# Fitting a nanobody to a heme-binding protein

How can a binder cover a surface that is partly oily and partly charged? Nonpolar side chains favor burial, but a charge stripped of water needs a partner in return. A site on a heme-binding protein from Alteromonadales, formed mostly by helices and loops, posed this problem to a nanobody. Every structure and binding effect described here was predicted by computer, not measured.

Target sequence: MQLAKAKQLVSKAQQAATRDGFNISVAVVDTAGLLVFFSRMDNTALGTIDVAIKKARTAALFHADSKDLGEMARAGSELYTLELTNDGMISFGGGLVIRDKEGQVIGGLGVAGATLHADEKLAQEALYG

Starting nanobody: QVQLQESGGGLVQAGGSLRLSCAASGTGFRPNRMGWYRQAPGKEREFVATITLSGSTYYADSVKGRFTISRDNAKNTVYLQMNSLKPEDTAVYYCAVDVLSIERGGVSDRYWGQGTQVTVSS

Backbone model:
């Protein structure tokens, strides 16, 4: 994951958030789940900082969008305790796997601070829009 | 494990259409994200289109408006409808299927098809 790419993704997410009237935290991590770039808009709830970072880290470490892990991590499911691993994971929307043009995982993107569905939509728009 | 069967490639004149299919088969697996990549001679493989488990679709700029990705979850199959084909679309097309597994602790693995040739003549 290159810093220039990470900054571009964060900028795209924040532009979309501004357009839609949200204040967000956005994180980009590398393949090891280590932070490459983070930005928090003014007036964003402070709890979204850790949530955005964990969404990005979850996607990078599991090669799976955080939304897609939710069914396995629900109460009564076989991986119910999954969110307790890796110093805490997020199994709801807003975390996306970042791949290069050849399809290889290069990191993760995390968006938090809008709504559950808006976080996911903003992340998807930043990465693919 | 997971096996991918691609079909629908071939030779077509510019302006024509093709529909690619990729069926995933195996036991105890669940596809999540599915997609298409392509590789022209002498070039790096490039992203074409992707579709999420919930049906959201995304496209490379070069194919927007001409290509449509879809999926049939009951058949674990992803499709690529390619319209208004151009000689620049000539490539080997690969399907990519991401698979979530409880047995792998929620880790997703990507599987690649063997590729299908699409040739667009002018």
């Amino acid at each position: 994951m290159q810093l220039a790419k990470a900054k571009q993704l964060v900028s795209k997410a924040q532009q979309a958030a501004t357009r839609d009237g949200f204040n967000i935290s956005v994180a980009v991590v590398d393949t090891a789940g280590l932070l490459v770039f983070f930005s928090r808009m003014d007036n964003t709830a402070l709890g979204t900082i850790d949530v955005a970072i964990k969404k990005a880290r979850t996607a990078a470490l599991f090669h799976a969008d955080s939304k897609d892990l939710g069914e396995m991590a629900r109460a009564g499911s076989e991986l119910y305790t999954l969110e307790l691993t890796n110093d805490g994971m997020i199994s709801f929307g807003g975390g996306l796997v970042i791949r290069d043009k050849e399809g290889q995982v290069i990191g993760g993107l995390g968006v938090a601070g809008a709504t559950l569905h808006a976080d996911e939509k903003l992340a998807q728009e930043a990465l693919y829009g | 494990q997971v096996q991918l069967q691609e079909s629908g490639g071939g030779l077509v004149q510019a302006g024509g259409s093709l529909r690619l299919s990729c069926a995933a088969s195996g036991t105890g697996f669940r596809p999540n994200r599915m997609g298409w990549y392509r590789q022209a001679p002498g070039k790096e493989r490039e992203f074409v289109a992707t579709i999420t488990l919930s049906g959201s679709t995304y496209y490379a700029d070069s194919v927007k408006g001409r290509f449509t990705i879809s999926r049939d979850n009951a058949k674990n199959t992803v499709y690529l409808q390619m319209n208004s084909l151009k000689p620049e679309d000539t490539a080997v097309y690969y399907c990519a299927v991401d698979v979530l597994s409880i047995e792998r602790g929620g880790v997703s693995d990507r599987y690649w098809g063997q590729g299908t040739q699409v040739t667009v003549s002018s």

Numbering runs sequentially along each chain, with no antibody scheme. Replacements were always in the binder, and each trial was compared with the running best, initially the starting nanobody.

## Trial 1: Tyr58 to Met, Arg110 to Tyr

Tyr58, in CDR2, lay against target Gln124 and Tyr128 and hydrogen-bonded to the glutamine. Arg110, in CDR3, rested on target Arg99 despite their like charges. Introducing methionine and tyrosine, respectively, brought a large decline in predicted binding. The variant could not be placed reliably on the target. Losing the ring and hydroxyl at 58 may have mattered, but so may losing the arginine.

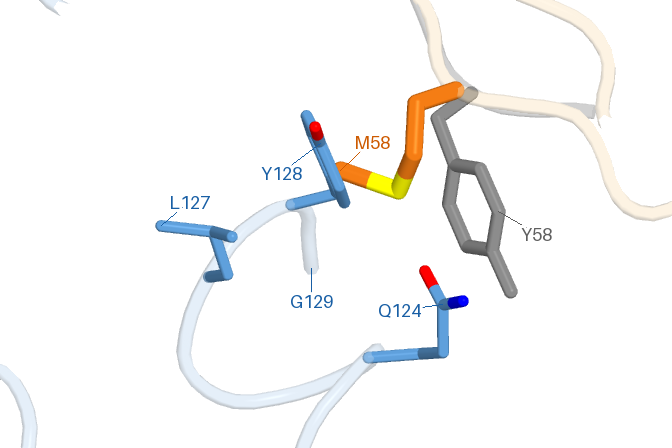
Tyr58 to Met, laid onto the earlier pose near target Gln124 and Tyr128, with the old side chain gray, the new one orange and target residues blue. Dashes in these pictures mark polar contacts in a single prediction; some don't hold up in repeat predictions, and the text doesn't count them.

## Trial 2: Ile102 to Val

Ile102, in CDR3, sat against target Met72, Glu78 and Leu79. Valine rendered the binder more potent in the prediction and entered the running best. It kept the same partners with one carbon fewer, so the contacts did not explain the gain; perhaps the smaller side chain fitted with less strain.

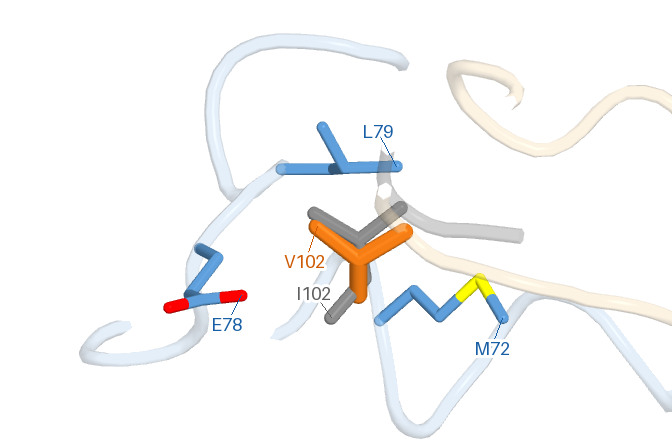
Ile102 to Val beside target Met72, Glu78 and Leu79.

## Trial 3: Tyr59 to Ile, Val107 to Thr

Tyr59, in CDR2, only grazed target Tyr128, while Val107, in CDR3, leaned on target Phe62. The pair left the binder less sticky in the model and was dropped. Ile59 had no lasting contact, and Thr107 merely brushed Phe62. Threonine swaps a methyl group of valine for a hydroxyl, plausibly a poorer neighbor for a phenyl ring, though its effect was not isolated.

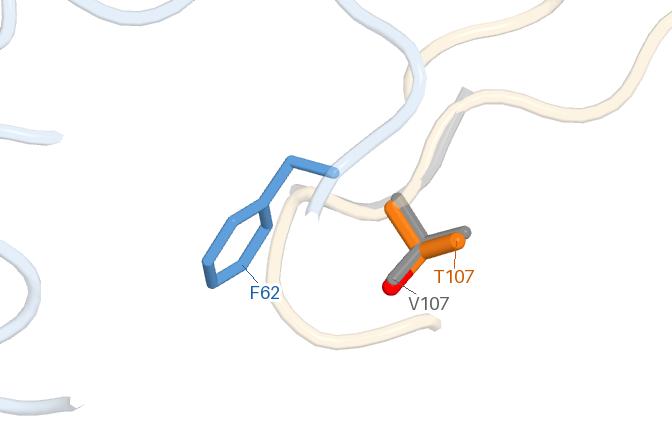
Val107 to Thr beside target Phe62.

## Trial 4: Ser54 to Thr, Leu100 to Phe

Ser54, in CDR2, skimmed target Lys67, and Leu100, in CDR3, nestled against target Asp68, Leu69 and Met72. The predicted change in binding was a large decrease. Thr54 gained a hydrogen bond to Lys67 and Phe100 also reached target Ala64, but binder Val107 lost target Phe62 and binder Trp112 lost target Gly103. The rigid ring may have pried neighboring residues away.

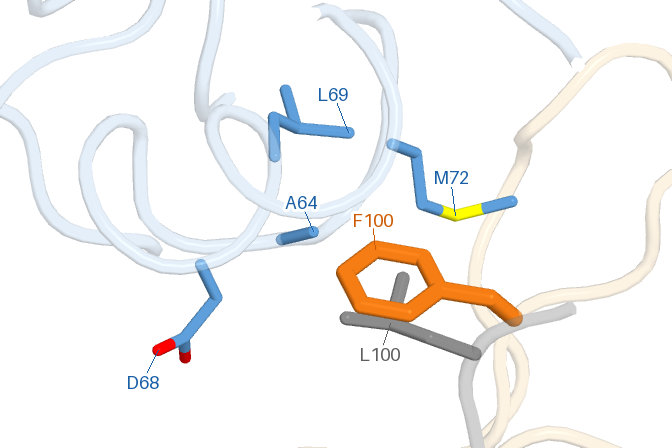
Leu100 to Phe among target Ala64, Asp68, Leu69 and Met72.

## Trial 5: Thr52 to Ser, Gly106 to Thr

Thr52, in CDR2, made glancing contact with target Gln124. Gly106, in CDR3, lay just within reach of target Phe62, Ala64, Leu69, Met72 and Leu79. These replacements yielded a much looser predicted binder, with no dependable binding geometry. Glycine may have been needed for its small size or backbone freedom, although Ser52 could have contributed.

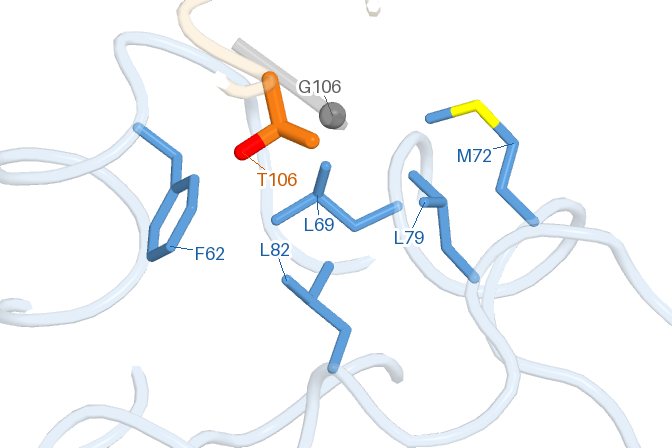
Gly106 to Thr near target Phe62, Leu69, Met72, Leu79 and Leu82.

## Trial 6: Asp98 to Ser

Asp98, in CDR3, formed a salt bridge with target Arg99. Introducing serine caused a steep decline in predicted binding, and the complex could no longer be modelled with confidence. This lone replacement showed that the aspartate mattered, probably because short, neutral serine could not balance the arginine's charge.

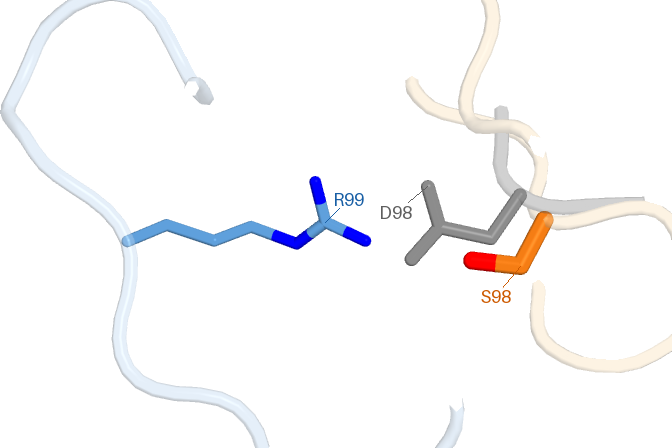
Asp98 to Ser beside target Arg99.

## Trial 7: Tyr59 to His, Leu100 to Met

Tyr59 lay at the fringe of target Tyr128, and Leu100 touched target Asp68, Leu69 and Met72. Together the replacements rendered the binder more potent by prediction, and both joined the running best. Neither position changed partners. Flexible, unbranched methionine may have settled better against the helix, but the credit belonged to the pair.

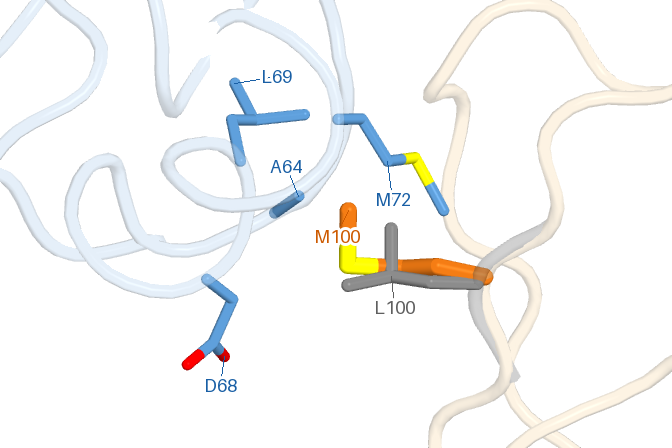
Leu100 to Met among target Ala64, Asp68, Leu69 and Met72.

## Trial 8: Val102 to Pro, Arg110 to Ile

Val102 touched target Met72, Glu78 and Leu79, and Arg110 lay along target Arg99. The modelled binder became far less sticky. Pro102 retained only Met72, while Ile110 still met Arg99. Removing the like charge thus brought no net benefit, and either the reduced packing or the missing arginine could have been responsible.

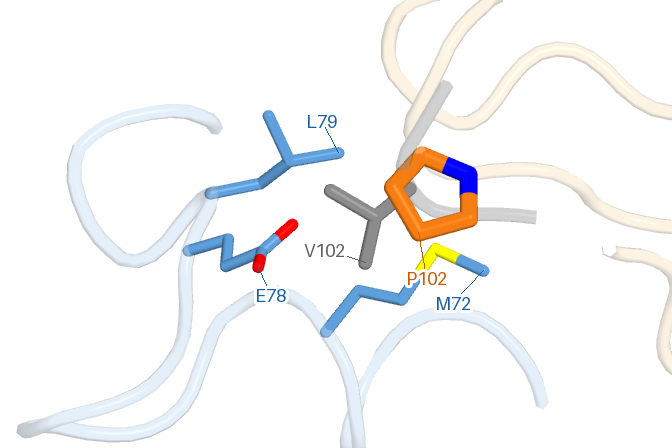
Val102 to Pro beside target Met72, Glu78 and Leu79.

## Trial 9: Gly106 to Arg, Ser108 to Pro

Gly106 hovered over the nonpolar patch around target Phe62. Ser108, also in CDR3, made a backbone-to-backbone hydrogen bond with Phe62 and touched target His63 and Ala64. The computed change in binding was a sharp decrease. The binder shifted, and neither new residue held on to the target. Binder Met100, Val102 and Val107 lost target Leu69, Glu78 and Phe62, respectively, and new hydrogen bonds from binder Asp109 and Trp112 did not compensate. Proline lacks a backbone NH and arginine is bulky and charged, so either could have unseated the loop.

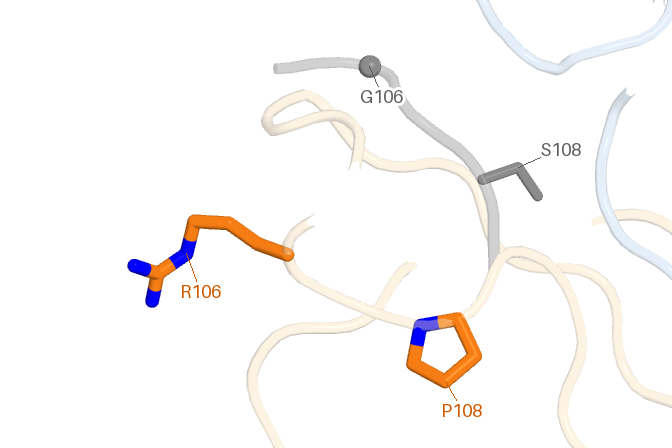
Ser108 to Pro and Gly106 to Arg, with the old binder laid onto the new pose and no target residue close enough to draw.

## Trial 10: Ser101 to Leu, Ser108 to Phe

Ser101, in CDR3, brushed target Met72, while Ser108 held the backbone of target Phe62. This combination yielded a far looser binder in the calculation, and no trustworthy arrangement emerged. Phenylalanine can make the same backbone bond as serine, so added bulk at one or both positions was the likelier trouble.

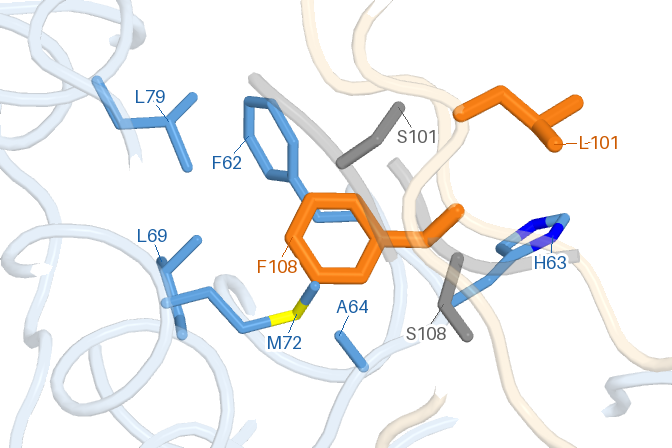
Ser108 to Phe and Ser101 to Leu near target Phe62, His63, Ala64 and Met72.

## Trial 11: Arg33 to His, Ser54 to Gln

Arg33, in CDR1, formed a salt bridge with target Asp65, hydrogen-bonded to target Gln124 and lay against target Tyr128. Ser54 grazed target Lys67. Introducing histidine and glutamine gave a decline in predicted binding. His33 hydrogen-bonded to target Asp65 and Asp68, which Gln54 did little to supplement, only brushing Lys67 and Asp68. In the framework, Phe47 lost target Tyr128 while Tyr37 gained target Glu102 and Gly103. Shorter, mostly neutral histidine probably could not match arginine's reach and charge.

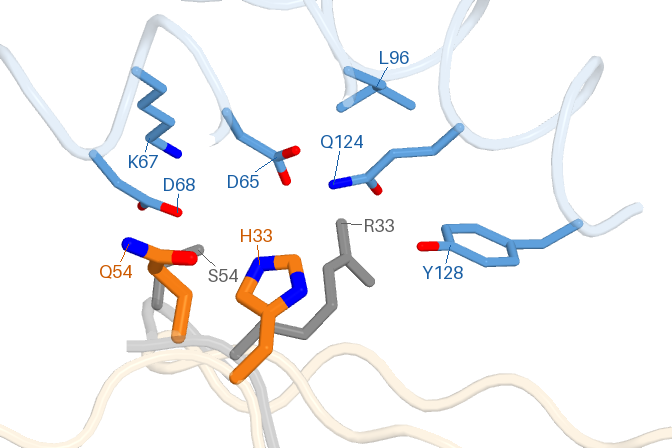
Arg33 to His and Ser54 to Gln near target Asp65, Lys67, Asp68, Gln124 and Tyr128.

## Trial 12: Ser101 to Leu, Arg110 to Ile

Ser101 sat at the edge of target Met72, and Arg110 against target Arg99. The replacements rendered the binder much less potent in the model. Leu101 found no stable partner, and Ile110 still touched Arg99. Each had already appeared in another losing pair, so both remained suspect.

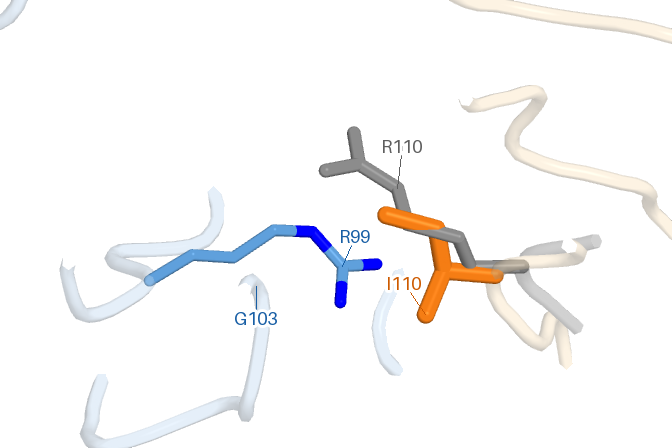
Arg110 to Ile beside target Arg99 and Gly103.

## Trial 13: Met100 to Arg, Val102 to His

Met100 covered target Asp68, Leu69 and Met72, and Val102 met target Met72, Glu78 and Leu79. The binder was predicted to become far less sticky. Arg100 formed a salt bridge with target Glu71 but gave up Asp68 and Leu69, while His102 kept valine's partners and hydrogen-bonded to Glu78. The new bonds apparently did not repay the cost of bringing polar groups onto an oily surface.

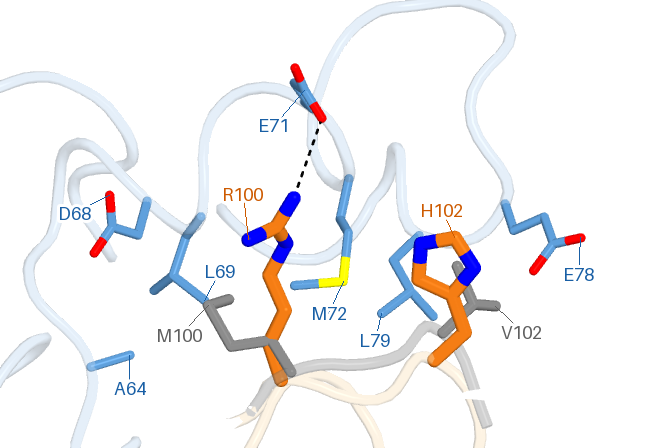
Met100 to Arg and Val102 to His near target Leu69, Glu71, Met72 and Glu78.

## Trial 14: Ser101 to Lys, Val102 to Ala

Ser101 skimmed target Met72, and Val102 rested on Met72, Glu78 and Leu79. The predicted change in binding was a decrease. Lys101 stayed peripheral, and Ala102 only grazed Met72 and Glu78. Alanine may have been too small to cover Met72, though the lysine's share was unknown.

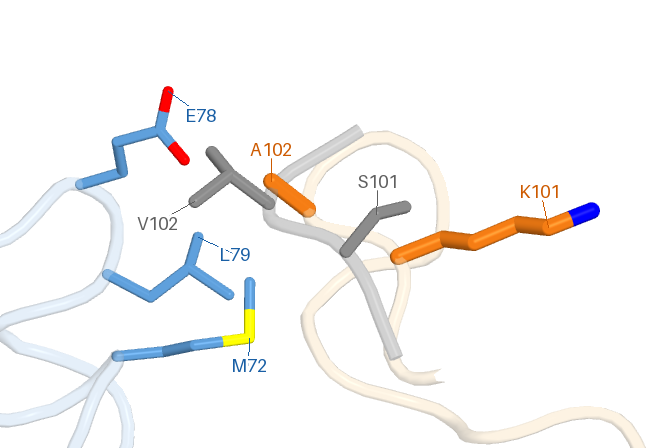
Val102 to Ala and Ser101 to Lys near target Met72, Glu78 and Leu79.

## Trial 15: Met100 to Leu, Arg110 to Tyr

Met100 lay on target Asp68, Leu69 and Met72, and Arg110 on target Arg99. The pair yielded a looser predicted binder. Leu100 kept the same partners, Tyr110 touched target Arg99 and Gly103, and binder Trp112 hydrogen-bonded to the backbone of target Glu102. Binder Asp98, however, now lay close to target Asp68. That repulsion, the return to leucine or the lost arginine could each have contributed.

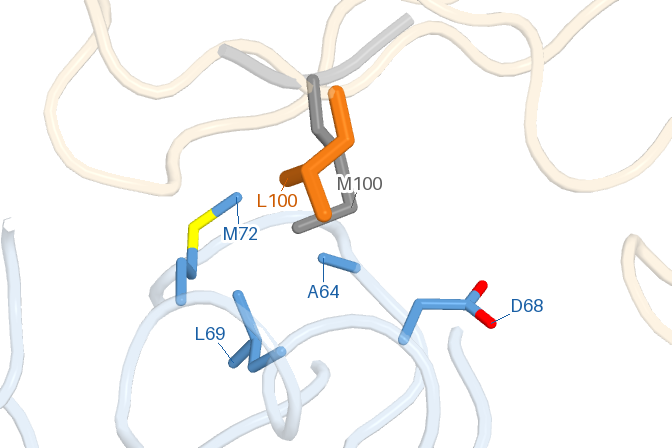
Met100 to Leu among target Ala64, Asp68, Leu69 and Met72.

## Trial 16: Val99 to Ala, Gly105 to Tyr

In CDR3, Val99 had no persistent target contact, and Gly105 lightly touched target Phe62, Leu79 and Leu82. Introducing alanine and tyrosine brought an improvement in predicted binding, and both passed into the running best. Ala99 stayed clear of the target and Tyr105 still only brushed the same residues, but binder Arg30, in CDR1, gained a hydrogen bond to the backbone of target Asp68. The benefit may have been indirect, through a small adjustment of the loops.

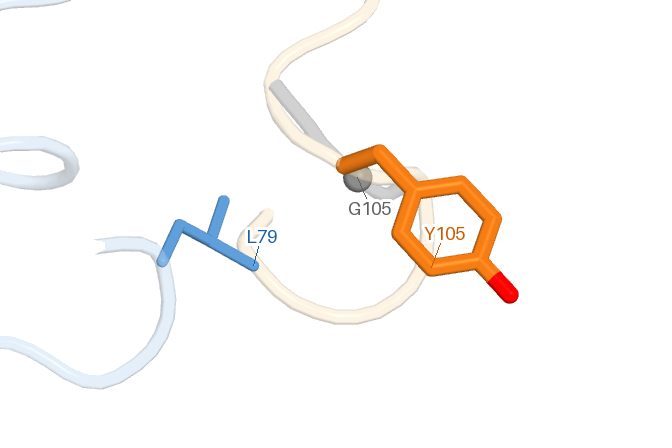
Gly105 to Tyr beside target Leu79.

## Trial 17: Val102 to Pro

Val102 still touched target Met72, Glu78 and Leu79. Proline rendered the binder neither clearly more nor less potent in the prediction, so valine stayed. Pro102 kept only Met72 and binder Met100 lost target Asp68, but binder Tyr105 settled onto Leu79, perhaps compensating, and binder Glu44 moved away from the like charge of target Glu102. This tolerance cast suspicion on Ile110 in trial 8, although Tyr105 had been absent then.

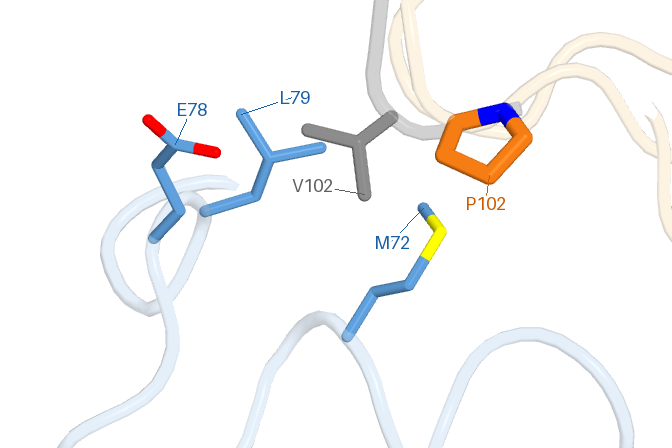
Val102 to Pro beside target Met72, Glu78 and Leu79.

## The resulting design

The best design overall came from trial 16 and carried Tyr59 to His, Val99 to Ala, Leu100 to Met, Ile102 to Val and Gly105 to Tyr. Its interface was modelled confidently, and it was predicted to bind far better than the start.

Final nanobody: QVQLQESGGGLVQAGGSLRLSCAASGTGFRPNRMGWYRQAPGKEREFVATITLSGSTYHADSVKGRFTISRDNAKNTVYLQMNSLKPEDTAVYYCAVDAMSVERYGVSDRYWGQGTQVTVSS

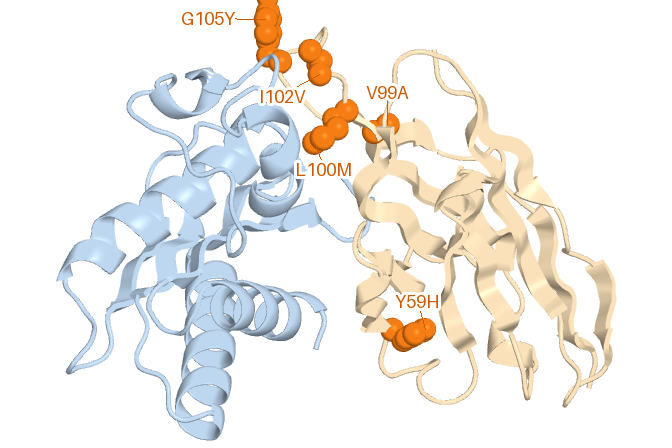
The whole final complex, with the target pale blue, the binder pale orange and side chains differing from the start as orange spheres.

## What this target wants

The predictions favored moderately sized nonpolar side chains over target Leu69, Met72 and Leu79: methionine at binder position 100 and valine at 102, with proline tolerated there alongside Tyr105. Around target Phe62, they favored Val107, a small Gly106, and Ser108 with its backbone hydrogen bond.

Among charges, the clearest predicted need was binder Asp98 opposite target Arg99. The best design also paired binder Arg33 with target Asp65, Arg30 with target Glu71, and Glu44 with target Lys101, while binder Arg33, Phe47, Thr50 and Tyr58 surrounded target Tyr128. Every variant lacking Arg110 fared worse despite shedding a like charge, although that position was never changed alone.

On evidence from paired replacements, the predictions argued against bulk at binder positions 101, 106 and 108, a phenyl ring at 100, and polar groups at 100, 102 and 107. They favored conservative refinement of the existing packing over new polar bonds made at its expense.